Biochemist: The target is heat shock protein 70 from a flowering plant: MVAVTPLSLGYENMNGDMSAMIPKNTTIPTKIEREVTTFQDNQTSVGIYVLEGERTRAKDDNFLGEFTLDGFPPDLRGVPVINIHFDIDANGILNASAEDKTTGQKKKITITRGTLLKEEIEKMLLEAKKYKSEDEEHKKKVKAKNALEN

The starting binder is a nanobody: QVQLQESGGGLVQTGGSLRLSCKASGRTSDIRLMAWSRQAPGKQREFVASITWRTGTTYYSGSVKGRFTVSRDNAKETVYLQMNDLKPEDSAVYYCAAKVGGIWDVYGLDYDYWGRGTQVTVSS

Where do they meet?

Structural biologist: Mostly along the target's strands and adjoining loops. With each chain numbered sequentially, the binder's CDR3 lies against target S45 and G47 and reaches M14 and F39. CDR2 meets target F63 and E66, and CDR1 meets target E12. All structures and binding effects here are computed and would need confirming by experiment.

Biochemist: With that design as the baseline, will I103→Y + D105→L let the binder engage the target more strongly?

Structural biologist: No, far less strongly, by prediction. In CDR3, I103 rests against target N13, M14 and F39, while D105 hydrogen-bonds to target S45. The variant cannot be placed reliably, so the cause is unclear.

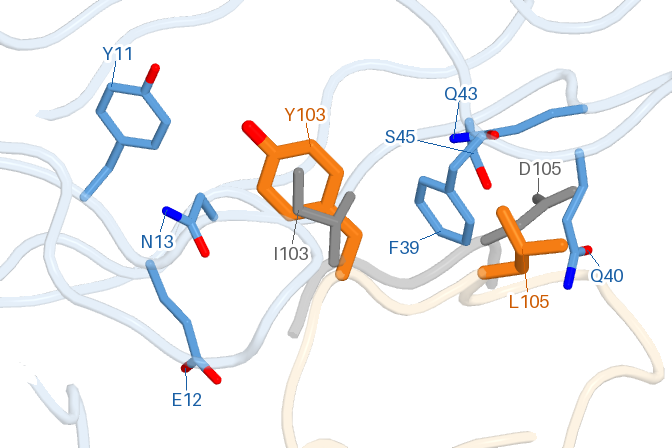
I103→Y + D105→L near target N13, F39 and S45, with old side chains gray, new ones orange and target residues blue. These views use one predicted model apiece and draw its polar contacts as dashes; the text follows the consensus of the predictions, so the two can differ.

Biochemist: Is I103→V + Y107→F predicted to bind more strongly?

Structural biologist: No, it appears to bind far more weakly. Valine shortens a packing side chain, and phenylalanine lacks the hydroxyl with which Y107 in CDR3 can bond to target D70. Either loss could matter, but no dependable pose emerges.

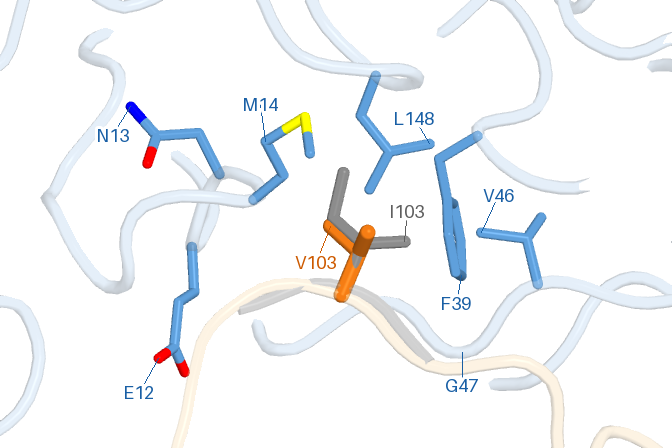
I103→V near target M14, F39 and V46.

Biochemist: How would you classify G101→F + D110→S?

Structural biologist: Affinity-enhancing in the model, and it becomes the baseline. In CDR3, G101 only grazes target E12, whereas phenylalanine lies against target N15 and G16. Serine keeps the hydrogen bond to target Q40. New hydrogen bonds also join binder R54 to target Y49, and the backbones of binder G102 and target N13. The ring may steady the loop, though neither substitution is tried alone.

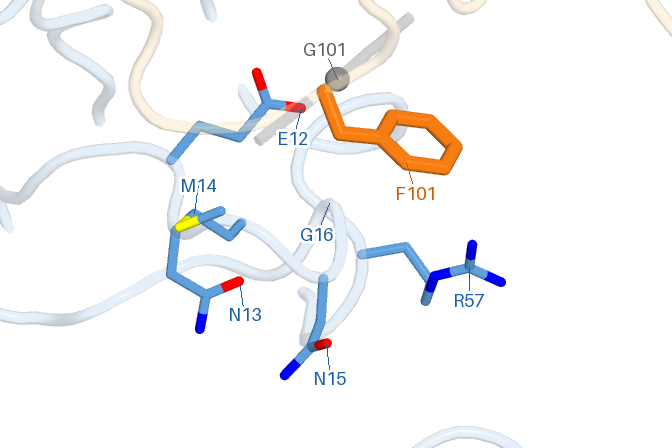
G101→F near target E12, N15 and G16.

Biochemist: Will R54→N + Y107→V strengthen engagement?

Structural biologist: No, predicted binding is far weaker. R54 in CDR2 reaches target Y49 and F63, and binder Y107 bonds to target D70. The shorter replacements may not span those gaps, but there is no trustworthy pose to check.

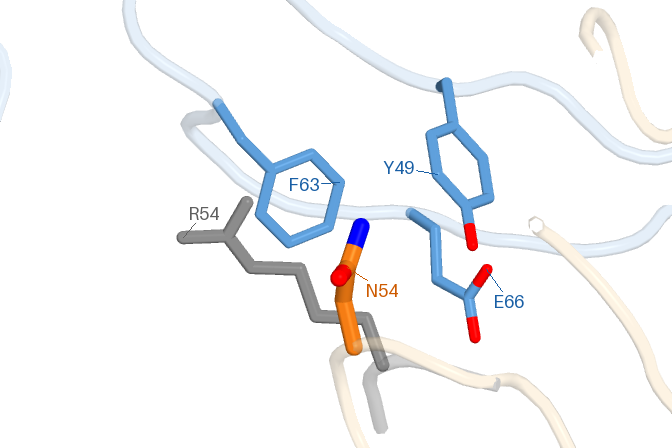
R54→N near target Y49, F63 and E66.

Biochemist: Is R32→M + G102→Q expected to bind more tightly?

Structural biologist: No, it appears much weaker. Methionine cannot make the salt bridge between R32 in CDR1 and target E12. Glutamine adds bulk where the backbone of binder G102 bonds to target E12 and N13. Both are plausible causes, with the variant's placement unresolved.

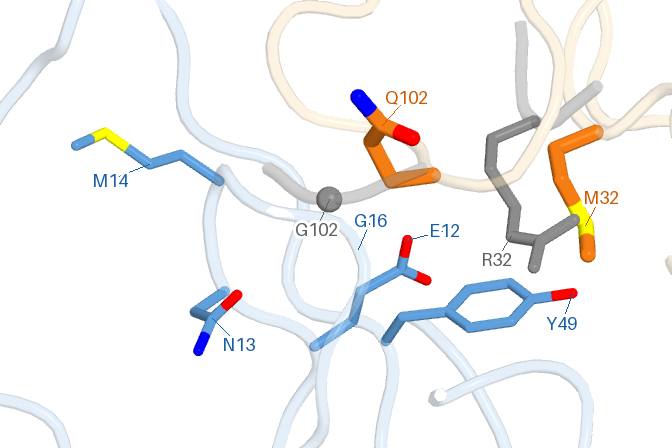
R32→M + G102→Q near target E12, N13 and Y49.

Biochemist: How does I103→F classify?

Structural biologist: As affinity-enhancing by prediction, so it joins the baseline. Going into this trial, I103 touches target F39, V46 and I48. Phenylalanine keeps those, reaches target Y11, M14, V36 and I84, and gains a backbone hydrogen bond with target G47. Binder F101 and W104 also pick up packing. The larger ring seems to fill a hydrophobic pocket that isoleucine only partly occupies.

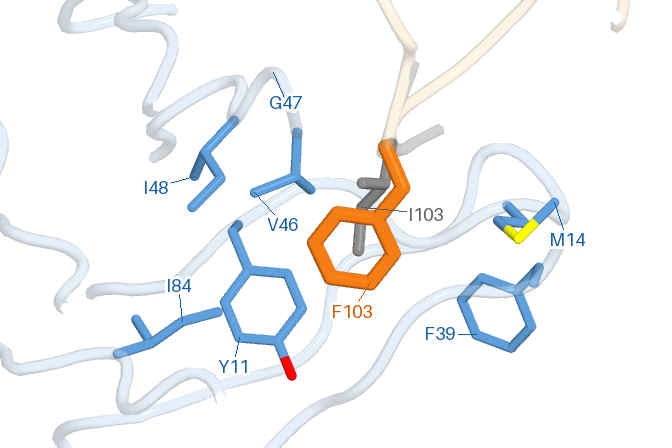
I103→F among target Y11, M14, F39, I48 and I84.

Biochemist: Will R32→F + W104→T give a stronger hold?

Structural biologist: No, a far weaker one is predicted. Phenylalanine removes the charge facing target E12. Threonine replaces a broad CDR3 ring that covers target G47, I48, Y49 and E66 and bonds to target T68. The model settles on no clear arrangement, and either loss may contribute.

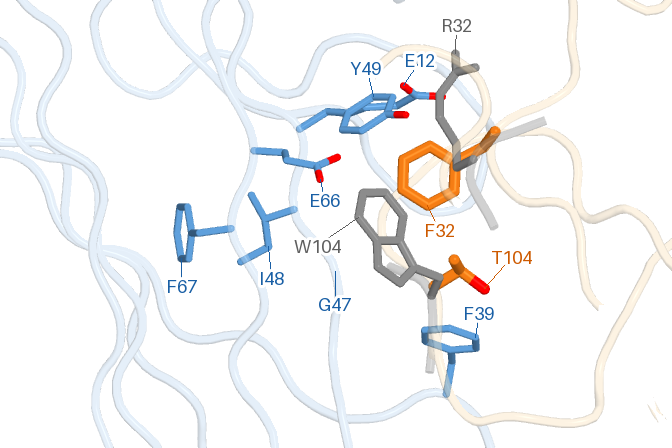
R32→F + W104→T near target E12, Y49 and E66.

Biochemist: Is T55→I + F103→S predicted to bind more strongly?

Structural biologist: No, it appears weaker. Serine keeps the backbone bond to target G47, but of the pocket's lining it touches only target F39. In CDR2, isoleucine trades a hydrogen bond to target E66 for contact with target F63. The emptied pocket is a likely cause, though the effects are mixed.

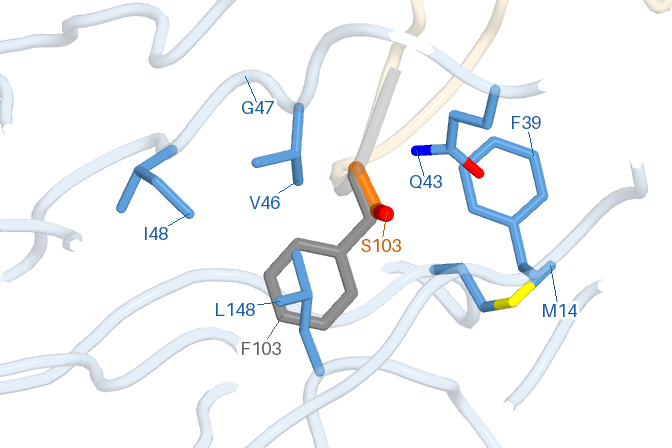
F103→S near target M14, F39 and G47.

Biochemist: Is F103→Y enhancing, reducing or neutral?

Structural biologist: Affinity-reducing, as modelled. Tyrosine keeps most pocket contacts but loses target I84, and binder W104 loses its bond to target T68. Only a hydroxyl is added, suggesting that this greasy pocket accommodates a polar tip poorly.

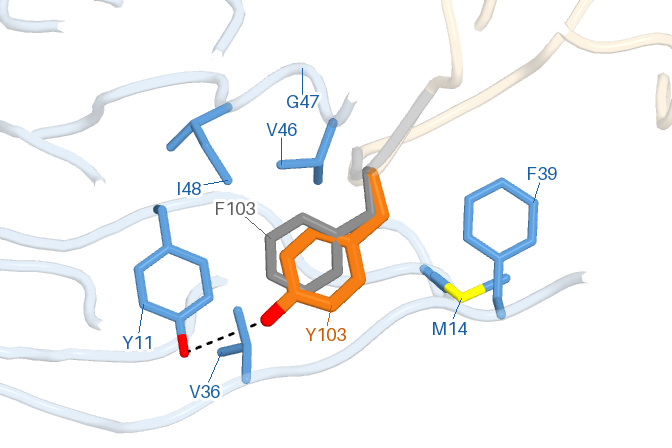
F103→Y among target Y11, V36, V46 and I48.

Biochemist: Will R32→I + F103→M make the binder engage more strongly?

Structural biologist: No, less strongly in the prediction. Isoleucine still touches target Y49 but gives up the salt bridge. Methionine reaches only target M14, V46 and I48, and the backbone bonds to target G47 and N13 disappear. A flexible chain may fill the pocket less well than a ring, although the lost charge could matter too.

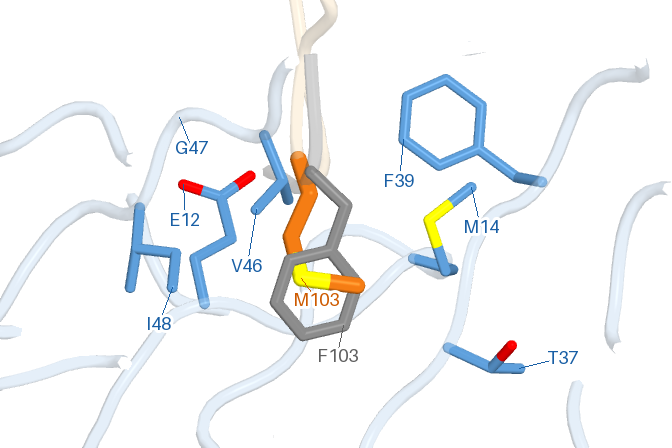
F103→M near target M14, V46 and I48.

Biochemist: Is T55→R + D105→T expected to bind better?

Structural biologist: No, it appears to bind far more weakly. Arginine still leans on target E66 and threonine on target Q43, but the hydrogen bonds to target E66 and S45 are gone. Arginine forms no salt bridge in return, so lost polar pairing may explain the drop.

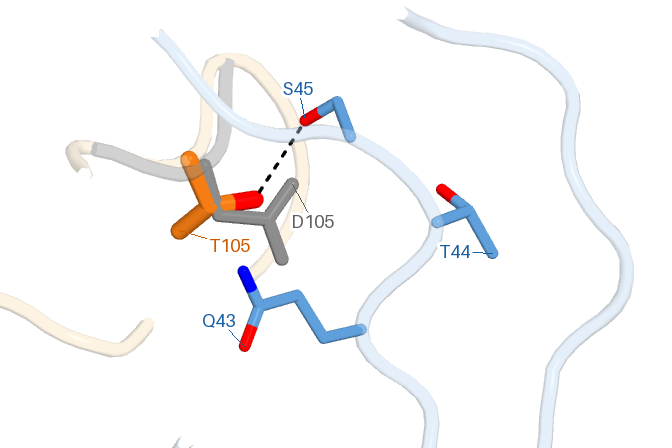
D105→T near target Q43, T44 and S45.

Biochemist: Where does T52→N + G102→Y fall?

Structural biologist: It is predicted to be strongly affinity-reducing. T52 in CDR2 hydrogen-bonds to target E66, and asparagine would alter that geometry. Tyrosine may crowd the close backbone approach to target E12 and N13. Without a reliable pose, both ideas remain guesses.

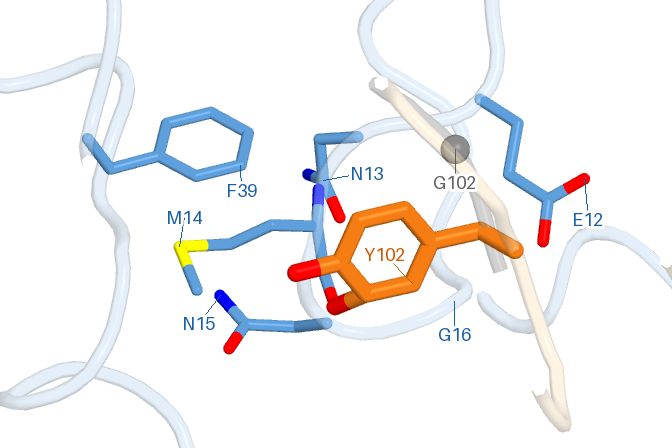
G102→Y near target E12, N13 and M14.

Biochemist: Will T55→N + D105→M tighten binding?

Structural biologist: No, modelled binding weakens. Asparagine still hydrogen-bonds with target E66, now involving backbone atoms. Methionine spreads across target F39, Q40 and Q43 but loses the bond to target S45. Extra packing may be a poor exchange for that bond, though this trial doesn't isolate it.

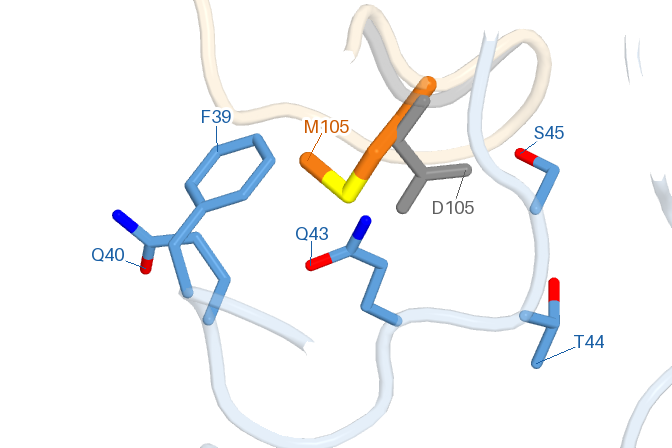
D105→M near target F39, Q40, Q43 and S45.

Biochemist: Is R32→E predicted to bind more strongly?

Structural biologist: No, it appears far weaker. The salt-bridge partner of target E12 becomes a negative charge itself. No convincing pose results, but repulsion in place of attraction is a reasonable inference, perhaps with lost packing against target Y49.

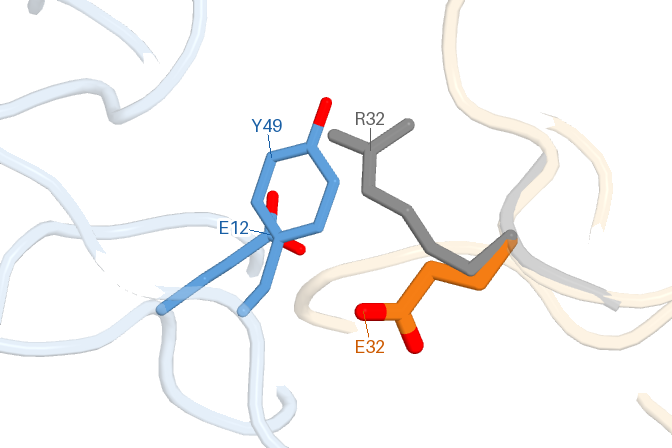
R32→E laid onto the earlier design's pose, near target E12 and Y49.

Biochemist: How would you class W104→L?

Structural biologist: As sharply affinity-reducing in the model. Leucine keeps the backbone bond to target G47 and touches target Y49, but loses packing against target G47, I48 and E66 and the bond to target T68. Gains in CDR1 and CDR2 apparently cannot replace the indole's broad face and hydrogen-bond donor.

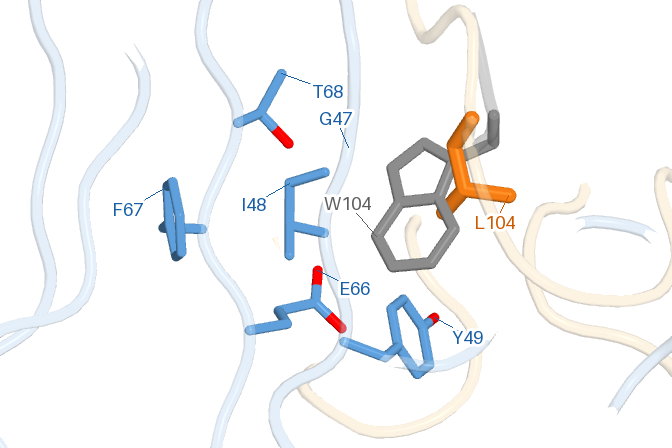
W104→L near target G47, Y49, E66 and T68.

Biochemist: Will F101→V improve engagement?

Structural biologist: No, it is expected to weaken it. Valine still touches target E12 and G16 but misses M14 and N15. Binder G102 loses its bond with target N13, and binder F103 loses target I84. That suggests the ring also helps seat its neighbours.

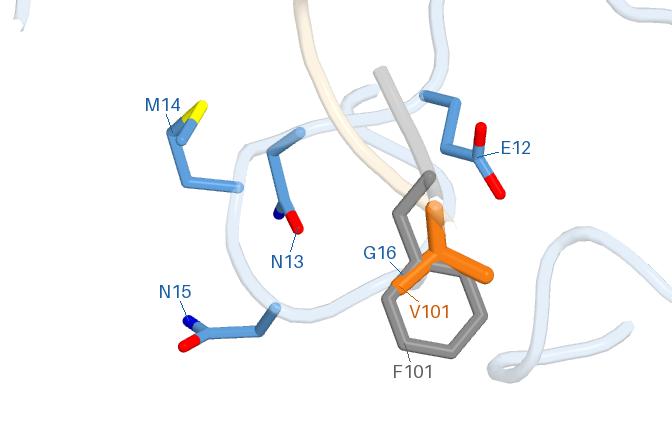
F101→V near target E12, M14, N15 and G16.

Biochemist: Is T55→Y + D112→N predicted to bind more strongly?

Structural biologist: Yes, it appears stronger, and becomes the baseline. Tyrosine gives up the hydrogen bond to target E66 but lies against both that residue and target F63. Position 112 in CDR3 has no lasting target contact before or after. Aromatic packing is a plausible explanation, though removing a negative charge may also contribute.

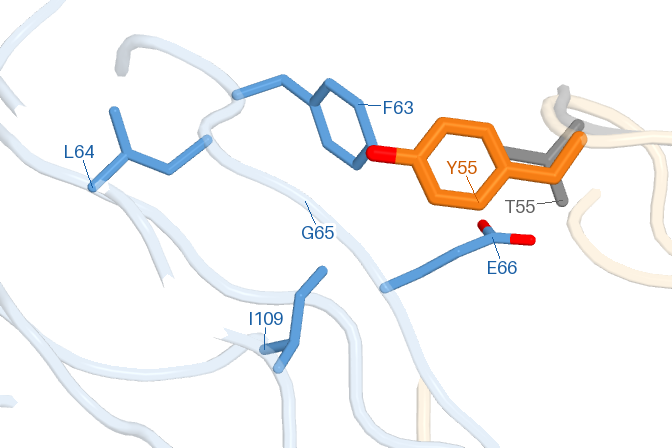
T55→Y near target F63, G65 and E66.

Biochemist: How does Y55→W + G102→N classify?

Structural biologist: As strongly affinity-reducing, by prediction. Tryptophan adds contact with target G65 and I109. Asparagine touches target E12, I48 and Y49 but loses the backbone bond with target N13. The added contacts don't explain so large a fall; perhaps the loop needs glycine's flexibility.

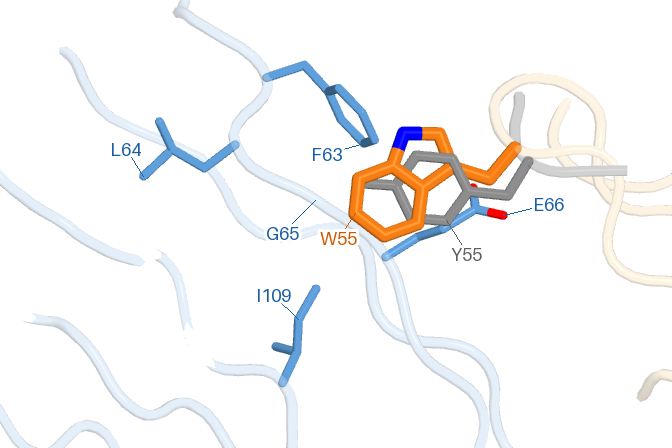
Y55→W near target F63, G65, E66 and I109.

Biochemist: Which design comes out best overall?

Structural biologist: The one carrying T55→Y + G101→F + I103→F + D110→S + D112→N, predicted to bind far more strongly than the start: QVQLQESGGGLVQTGGSLRLSCKASGRTSDIRLMAWSRQAPGKQREFVASITWRYGTTYYSGSVKGRFTVSRDNAKETVYLQMNDLKPEDSAVYYCAAKVFGFWDVYGLSYNYWGRGTQVTVSS

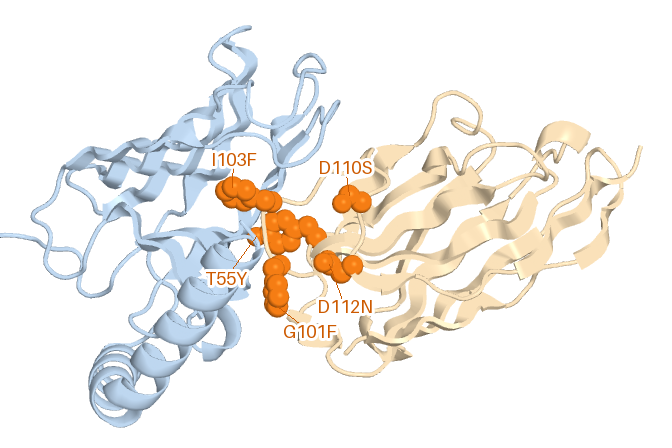
The final complex, with the target pale blue, the binder pale orange and side chains that differ from the start as orange spheres.

Biochemist: So what does this target want from a binder?

Structural biologist: The predictions favor an aromatic CDR3 held by backbone hydrogen bonds. Single substitutions support binder F101 against the target loop at M14 and N15, F103 in the hydrophobic pocket, and W104 across the target strand from G47 to Y49. They also favor binder R32 opposite target E12.

Paired substitutions give less certain support for glycine at binder position 102, aspartate at 105 bonding to target S45, and tyrosine at 55 against target F63. Serine at 110 suffices to bond with target Q40, and binder T52, R54 and Y107 are reasonable to keep.

The predictions discourage shrinking the rings at 101, 103 and 104, adding a hydroxyl in the pocket, reversing the charge at 32 and, more tentatively, putting a side chain at 102.